The target was acylphosphatase from Bombilactobacillus, a small enzyme that hydrolyses acyl phosphates. An antibody Fv was modelled against a site made up of two loops, a helix and neighbouring strands.

Target sequence: MTTKHIAVDVYGRVQGVGFRYTTLSYAQKYELVGSVANRSDGSVHIEAQGTAENLSKFLHIIKSGPSHFAHVDHVQVQERPLENYSQFSIS

Starting Fv: VH: QVQLVQSGAEVKKPGSSVKVSCKASGYTSSDYYIHWVRQAPGQGLEWMGEIQVGPGVADYNQRFKGRVTITADESTSTAYMELSSLRSEDTAVYYCARGSKSDGSSFDIWGQGTLVTVSS VL: DIVMTQTPLSLSVTPGQPASISCRSSQSLLDSDGKNLLHWYLQKPGQSPQLLIYEASKRASGVPDRFSGSGSGTDFTLKISRVEAEDVGVYYCMQALKAPATFGQGTKLEIK

In silico complex, binder last:
């Protein structure tokens, strides 16, 4: 099992739609650590670290939109060095 | 046929809790959202929250401040809404409704409603 | 929260005559993909709400073509070209752009 860290930038109708709170719930479900935050340009930024398998499942959910009112236009994903996260948080 | 069937009417005391069920049939429930909407007597409609039945992840209207819990059981295609610390102003008909992302997040199928009466 | 304001709050219509209901939102409901996330529901007496119009102008399955929706941004209209007795009830607009979803106060339609 390989642990990876990804940074995900999510674009679309993604703020004010329950995106961050449902993302937190999915991250906990898939045993991920990291964070989710709104950006001033209207995007959502996610740092997620966990097994490659669980990150793949998580990313699929994010791309489809983790809440009903969310609409994801596209995402940008970058692999990052591992970090010392202890939990998944909203920042 | 596609339908949502809700549990029956309830009479509750202030300070207690109520749990309303919403059973889906006639479609694959795991790919849809179930929303909860209430209507006080003679009043309009108020959105309470949503759940995606498959993953079981919910989101809430913050005005209920942790009094509402929405859950789902994928194996029975049933969603639940629990409202705690009941007050007389919680007397309402509680609806579940289905939606998908392909229809602009509209609610295309509604349950029959569950009257919850809170009285001392 | 986005505030939805309907006018009129009630109307009484002679059968066969047109009816028009206005819905105004406190902010634009136009999504980045060009869709207006505004929906109309009818609640007939003693029944659950039912979807009539979605995305401002699209009729839901089984809805007669005498119902039409129009508008964009903040101002939306539901029209019934010829009112029938079965059209009585309360009409609600709802925005689905932001959580929480919010509804207008309702417009009660009655037959004269």
């Amino acid at each position: 099992m390989t642990t990876k860290h990804i940074a995900v930038d999510v674009y679309g109708r993604v703020q004010g739609v329950g995106f961050r709170y449902t993302t937190l719930s999915y991250a906990q479900k898939y045993e991920l650590v990291g964070s989710v935050a709104n950006r001033s340009d209207g995007s959502v930024h996610i740092e997620a670290q966990g097994t490659a398998e669980n990150l793949s499942k998580f990313l699929h959910i994010i791309k489809s939109g983790p809440s009903h009112f969310a609409h994801v236009d596209h995402v940008q994903v970058q692999e990052r060095p591992l970090e010392n996260y202890s939990q998944f948080s909203i920042s | 046929q596609v339908q949502l069937v809700q549990s029956g009417a309830e009479v509750k005391k202030p300070g207690s809790s109520v749990k309303v069920s919403c059973k889906a049939s006639g479609y694959t429930s795991s790919d849809y959202y179930i929303h909860w909407v209430r209507q006080a007597p003679g009043q309009g409609l108020e959105w309470m929250g949503e759940i995606q039945v498959g993953p079981g992840v919910a989101d809430y209207n913050q005005r209920f401040k942790g009094r509402v819990t929405i859950t789902a059981d994928e194996s029975t295609s049933t969603a639940y809404m629990e409202l705690s610390s009941l007050r007389s102003e919680d007397t309402a008909v509680y609806y579940c409704a289905r939606g998908s992302k392909s229809d602009g997040s509209s609610f295309d199928i509604w349950g029959q409603g569950t009257l919850v009466t809170v009285s001392s | 929260d986005i505030v939805m304001t309907q006018t009129p709050l009630s109307l009484s219509v002679t059968p066969g005559q047109p009816a028009s209901i206005s819905c105004r939102s406190s902010q634009s409901l136009l999504d980045s993909d060009g869709k207006n996330l505004l929906h109309w529901y009818l609640q007939k007496p003693g029944q659950s709400p039912q979807l009539l119009i979605y995305e401002a102008s699209k009729r839901a399955s089984g809805v007669p073509d005498r119902f039409s929706g129009s508008g964009s941004g903040t101002d939306f209209t539901l029209k019934i070209s010829r009112v029938e007795a079965e059209d009585v009830g309360v009409y609600y607009c709802m925005q689905a752009l932001k959580a929480p979803a919010t509804f207008g106060q309702g417009t009660k339609l009655e037959i004269k």

On the target, the loops ran from Gln15 to Gly18 and from Gly65 to Phe69, the helix presented Thr22, Ser25, Tyr26 and Lys29, and the strands supplied Arg13 and His71. Antibody residues are marked VH or VL and numbered sequentially along each chain; unmarked residues belong to the target. All structures and outcomes came from computation, and no affinity was measured. Each mutant was built on and compared with the working design, the best sequence up to that point.

## VH Val57 to Thr

Changing VH Val57 to Thr made predicted binding far weaker. In CDR-H2, the valine had rested against Thr22, Ser25 and Tyr26 of the target helix. Threonine has a similar shape but swaps a methyl for a hydroxyl, which may suit this packing poorly. The mutant could not be placed reliably, and the starting design was kept.

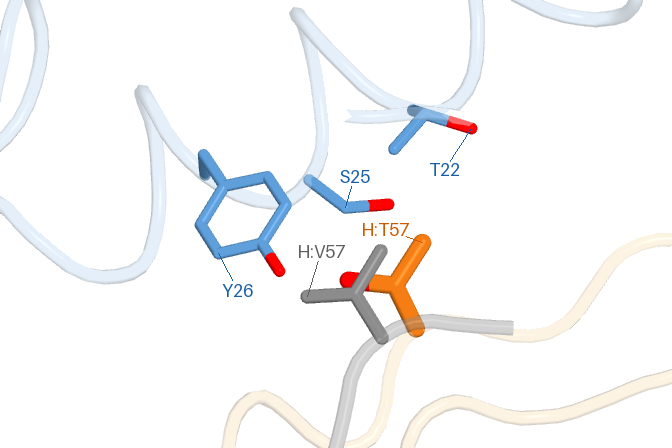
VH Val57 to Thr, with the old side chain in gray, the new one in orange, and target Thr22, Ser25 and Tyr26 in blue. Throughout, dashed lines are the polar contacts of just the one model drawn; the text counts only contacts that most of the models share.

## VH Ser105 to Gln, VL Asp33 to Leu

With VH Ser105 to Gln and VL Asp33 to Leu, the Fv was much less likely to bind, by the model. The CDR-H3 serine had hydrogen-bonded to the His68 backbone and lain against His68 and Phe69, whereas the CDR-L1 aspartate only grazed His71. Glutamine may have crowded the loop, but no dependable structure emerged to confirm this. Both mutations were dropped.

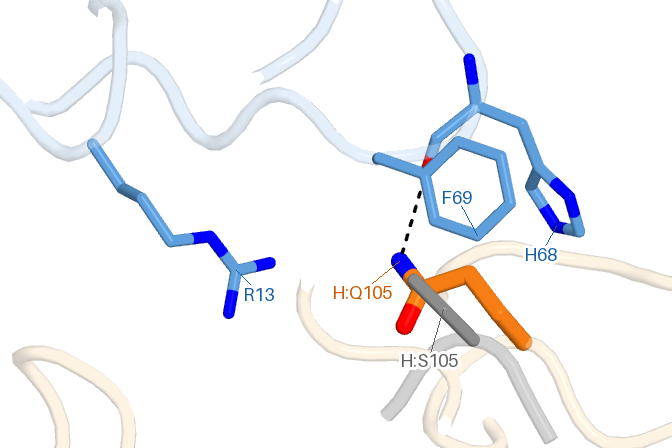
VH Ser105 to Gln, shown with target Arg13, His68 and Phe69.

## VH Ala58 to Ile, VL Leu37 to Phe

The mutant combining VH Ala58 to Ile and VL Leu37 to Phe was expected to be a far weaker binder and was discarded. The original residues, in CDR-H2 and CDR-L1, had merely brushed Thr22 and Arg13, respectively. Such marginal contacts did not explain the loss, and the new binding geometry was uncertain.

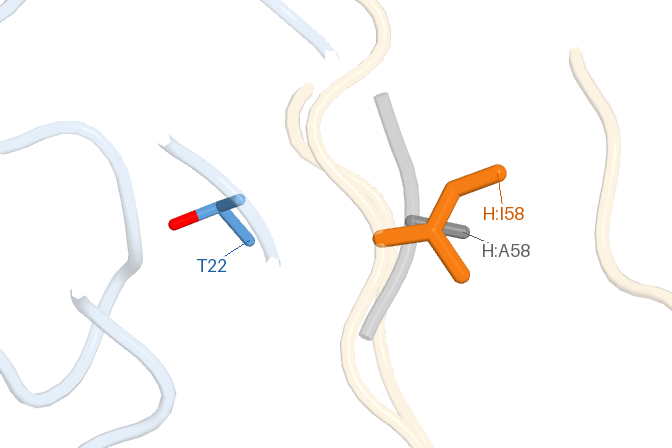
VH Ala58 to Ile near target Thr22, overlaid on the earlier pose.

## VH Tyr33 to Ser, VL Ala99 to Tyr

Pairing VH Tyr33 to Ser with VL Ala99 to Tyr sharply weakened predicted binding, so neither was kept. The CDR-H1 tyrosine had covered Ser67 and His68 and hydrogen-bonded to the His68 backbone. The CDR-L3 alanine had touched Val17 and Phe69, its backbone bonded to that of Gly16. Removing one ring or adding the other could have spoiled the fit, and the model settled on no clear complex.

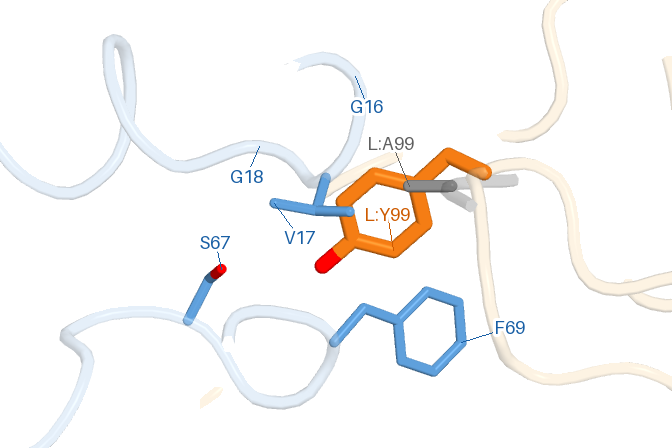
VL Ala99 to Tyr, shown with target Gly16, Val17, Gly18 and Phe69.

## VH Lys101 to Ser

The VH Lys101 to Ser mutant was predicted to bind much more weakly and was set aside. From CDR-H3, the lysine had lain along His68 and hydrogen-bonded to the backbones of Ser67 and Ala70. Serine lacks both its reach and its charge, but without a trustworthy structure it was unclear what mattered.

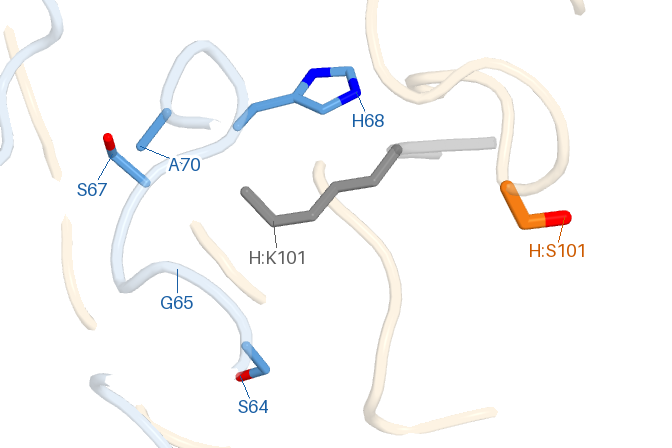
VH Lys101 to Ser near target Ser67, His68 and Ala70, overlaid on the earlier pose.

## VH Val57 to Leu, VH Ser100 to Thr

Together, VH Val57 to Leu and VH Ser100 to Thr gave far weaker predicted binding and no reliable placement. Leucine might have fitted the helix less well than valine, or threonine's extra methyl might have disturbed the backbone hydrogen bond from CDR-H3 to His68. Neither mutation went forward.

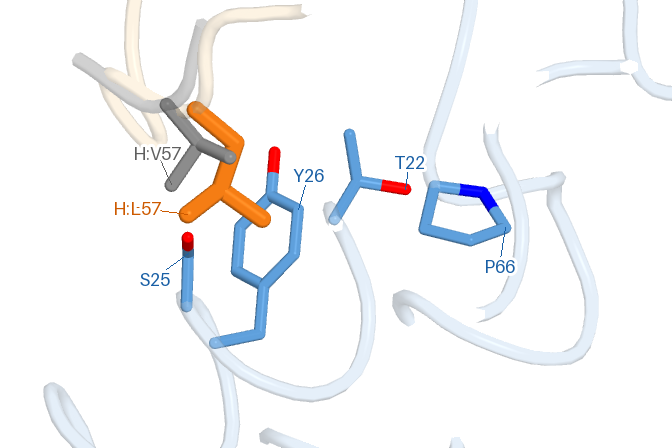
VH Val57 to Leu near target Thr22, Ser25 and Tyr26, overlaid on the earlier pose.

## VH Ser100 to Asn, VL Ala101 to Leu

VH Ser100 to Asn with VL Ala101 to Leu left the Fv far less likely to bind, by the model, and the pair was rejected. The serine backbone had bonded to His68, and the CDR-L3 alanine had sat against Phe69. Larger side chains may have left too little room for this target loop, though the mutant's contacts were unresolved.

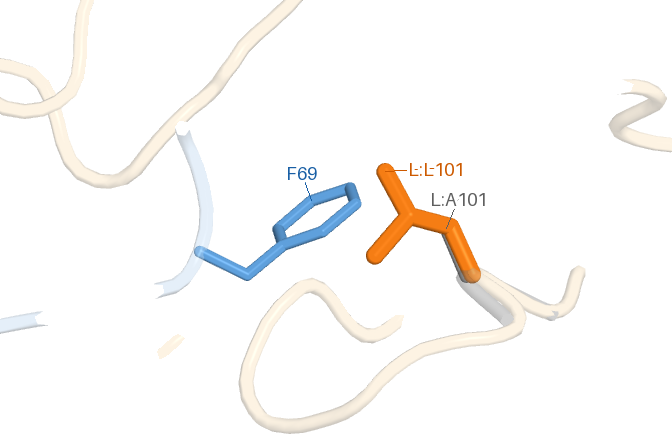
VL Ala101 to Leu beside target Phe69, overlaid on the earlier pose.

## VH His35 to Phe, VH Ser100 to Asn

Predicted binding was much weaker for VH His35 to Phe plus VH Ser100 to Asn, so the starting design remained. The CDR-H1 histidine had touched His68 and Phe69 and hydrogen-bonded to His68, which a phenylalanine side chain cannot do in the same way. The asparagine could also have been responsible, and the complex was too uncertain to interpret.

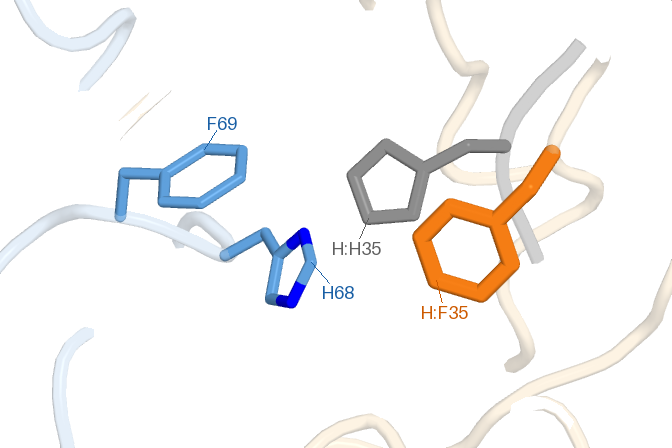
VH His35 to Phe, shown with target His68 and Phe69.

## VH Gln52 to Asn, VL Asp31 to Glu

The mutant carrying VH Gln52 to Asn and VL Asp31 to Glu was predicted to bind more tightly and became the working design. In CDR-H2, the shorter amide preserved the hydrogen bond to Tyr26. In CDR-L1, the longer acid kept the salt bridge to Arg13 and now packed against and hydrogen-bonded to His71. That reach plausibly helped, although neither mutation was tested alone.

Elsewhere, VH Pro55 gained packing against Lys29. VH Lys101 lost its hydrogen bonds to Ser67 and Ala70, suggesting that those bonds alone did not explain the earlier result with serine.

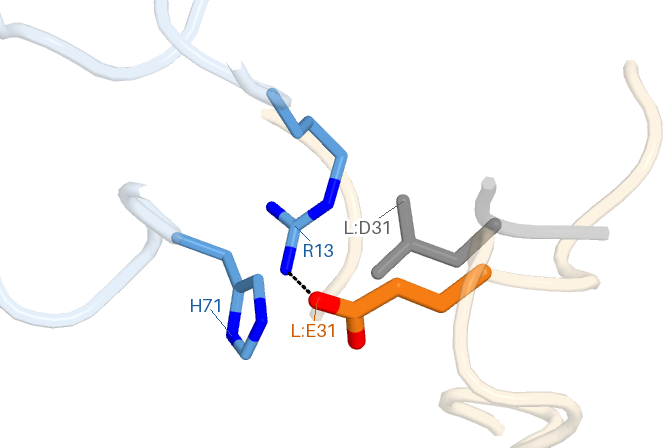
VL Asp31 to Glu, shown with target Arg13 and His71.

## VH Tyr33 to Asn

VH Tyr33 to Asn was expected to give a much weaker binder and was not retained. The tyrosine had packed against Ser67 and His68, and its replacement yielded no convincing complex. Because this mutation came alone, it suggested that a small polar group could not stand in for the broad ring.

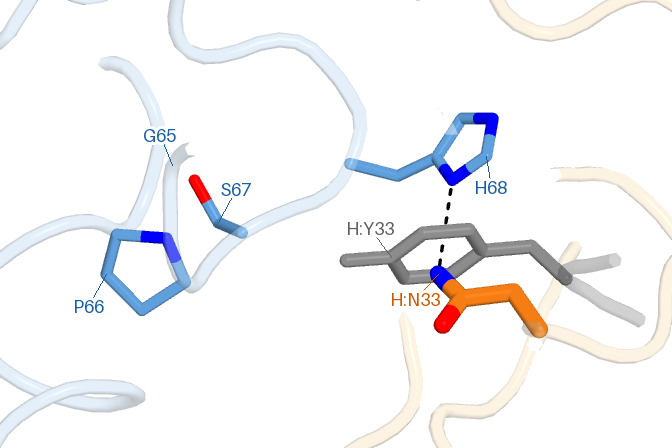
VH Tyr33 to Asn beside the target loop from Gly65 to His68.

## VH Tyr33 to His, VL Ala99 to Phe

Combining VH Tyr33 to His with VL Ala99 to Phe made binding far less likely, by the model, and both were dropped. Histidine may have covered Ser67 and His68 less well, or phenylalanine's rigid ring may have fitted poorly beside Val17 and Phe69. No reliable structure distinguished these possibilities.

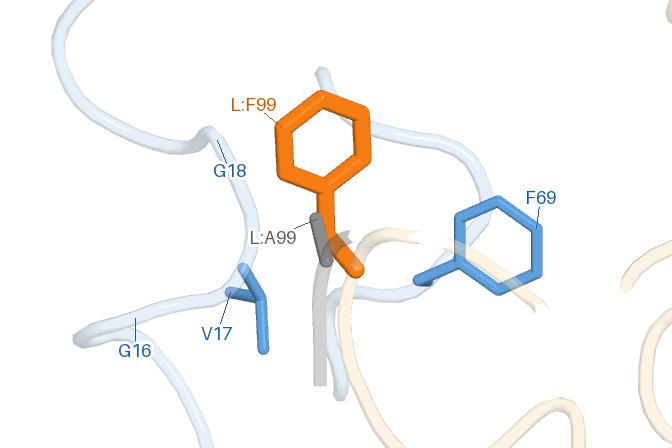
VL Ala99 to Phe, shown with target Gly16, Val17, Gly18 and Phe69.

## VL Ala99 to Met

VL Ala99 to Met left predicted binding about the same, so alanine stayed. Methionine preserved the backbone bond to Gly16 and the packing against Val17 and Phe69. It also reached Gly18, while VH Glu50 gained contact with Phe69. The position evidently had room for a flexible side chain, but the added contacts brought no clear benefit.

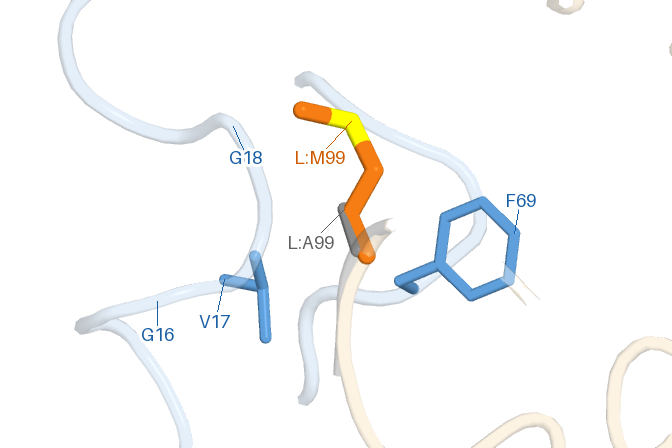
VL Ala99 to Met, shown with target Gly16, Val17, Gly18 and Phe69.

## VH Gly99 to Thr, VL Lys98 to Leu

With VH Gly99 to Thr and VL Lys98 to Leu, the Fv was predicted to bind more weakly, and neither was adopted. In CDR-L3, leucine still touched Gly16 but lost lysine's hydrogen bond to the Gln15 backbone. In CDR-H3, threonine only skimmed His68, as glycine had.

Nearby, VH His35 and VH Ser105 lost their hydrogen bonds to His68, and VH His35 its packing against Phe69. VH Glu50 gained bonds to Ser67 and His68 and contact with Phe69. Either this rearrangement or the missing Gln15 bond could have been costly.

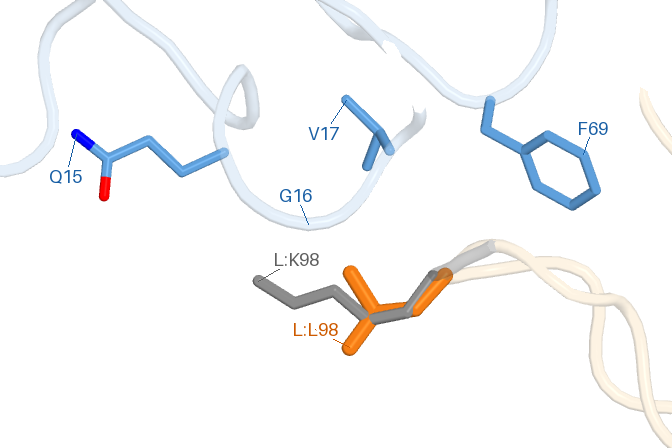
VL Lys98 to Leu, shown with target Gln15, Gly16, Val17 and Phe69.

## VH Ser29 to Phe

Predicted binding was weaker after VH Ser29 to Phe, so serine was kept. Neither residue at this CDR-H1 position made steady contact with the target, so the contacts offered no explanation.

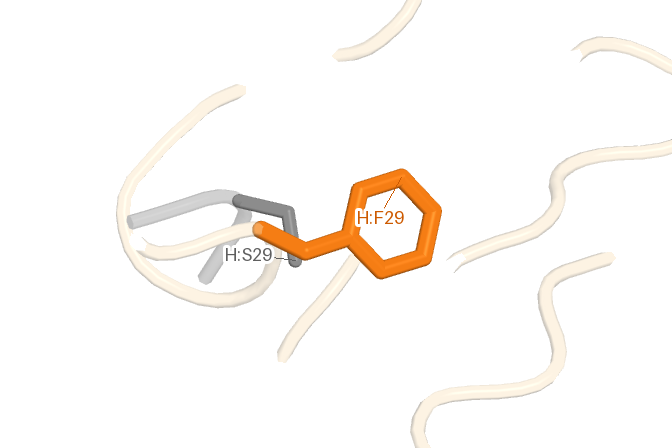
VH Ser29 to Phe, with no target residue close enough to draw.

## VL Leu97 to Tyr

The VL Leu97 to Tyr mutant was expected to be a far stronger binder and became the working design. Both residues at this CDR-L3 position packed against Arg13 and hydrogen-bonded to it through their backbone, so no new contact accounted for the gain. One inference is that an aromatic ring suited arginine's flat, positively charged group better, perhaps through a cation–π interaction.

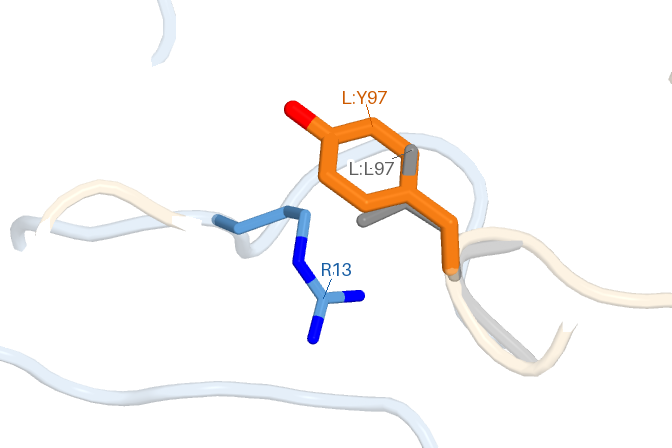
VL Leu97 to Tyr beside target Arg13.

## VH Ser100 to Asn, VL Tyr97 to Asp

VH Ser100 to Asn together with VL Tyr97 to Asp greatly weakened predicted binding, and the working design stood. Aspartate kept the backbone bond to Arg13 but traded ring packing for a salt bridge. Asparagine lost the backbone bond to His68 and scarcely touched it. VL Leu37 gained packing against Arg13, while VL Glu31 lost its packing against His71. The new salt bridge did not rescue the pair, though the loss could not be assigned to either mutation.

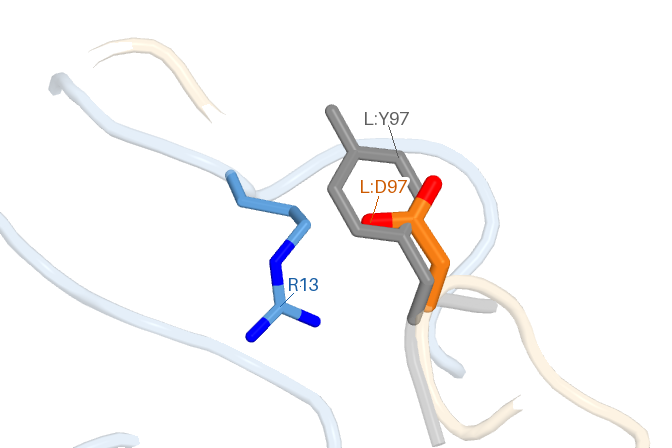
VL Tyr97 to Asp beside target Arg13.

## The resulting design

The best design carried VH Gln52 to Asn, VL Asp31 to Glu and VL Leu97 to Tyr. It was predicted to bind far more tightly than the starting Fv, with a confidently modelled interface.

Final Fv: VH: QVQLVQSGAEVKKPGSSVKVSCKASGYTSSDYYIHWVRQAPGQGLEWMGEINVGPGVADYNQRFKGRVTITADESTSTAYMELSSLRSEDTAVYYCARGSKSDGSSFDIWGQGTLVTVSS VL: DIVMTQTPLSLSVTPGQPASISCRSSQSLLESDGKNLLHWYLQKPGQSPQLLIYEASKRASGVPDRFSGSGSGTDFTLKISRVEAEDVGVYYCMQAYKAPATFGQGTKLEIK

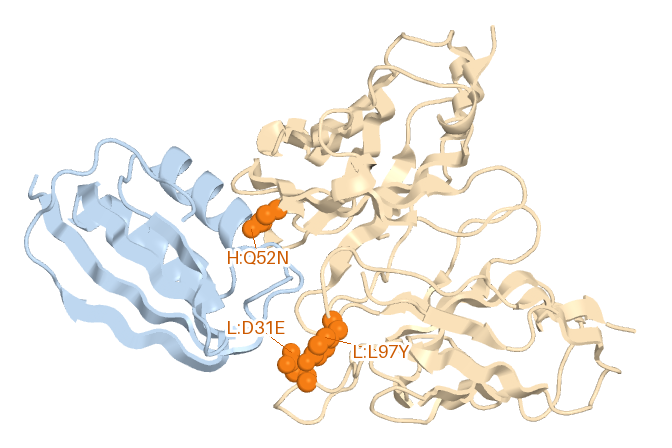
The final complex, with the target in pale blue, the Fv in pale orange and the mutated side chains as orange spheres.

The predictions favored preserving the pocket around target His68 and Phe69: rings at VH Tyr33, VH His35 and VH Trp47, hydrogen bonding from VH Glu50, and small residues at VH Ser100, VH Ser105 and VL Ala101. Single mutations supported keeping VH Tyr33, the long, basic VH Lys101 and the nonpolar VH Val57 against the helix. Evidence for the small residues came only from paired mutations.

The clearest predicted gain lay beside target Arg13, with an aromatic ring at VL position 97. A longer acid at VL position 31 was also favored when paired with a shorter amide at VH position 52. The predictions argued against adding bulk around His68, shrinking VH Tyr33, or assuming that an extra contact or salt bridge would be enough to improve a design.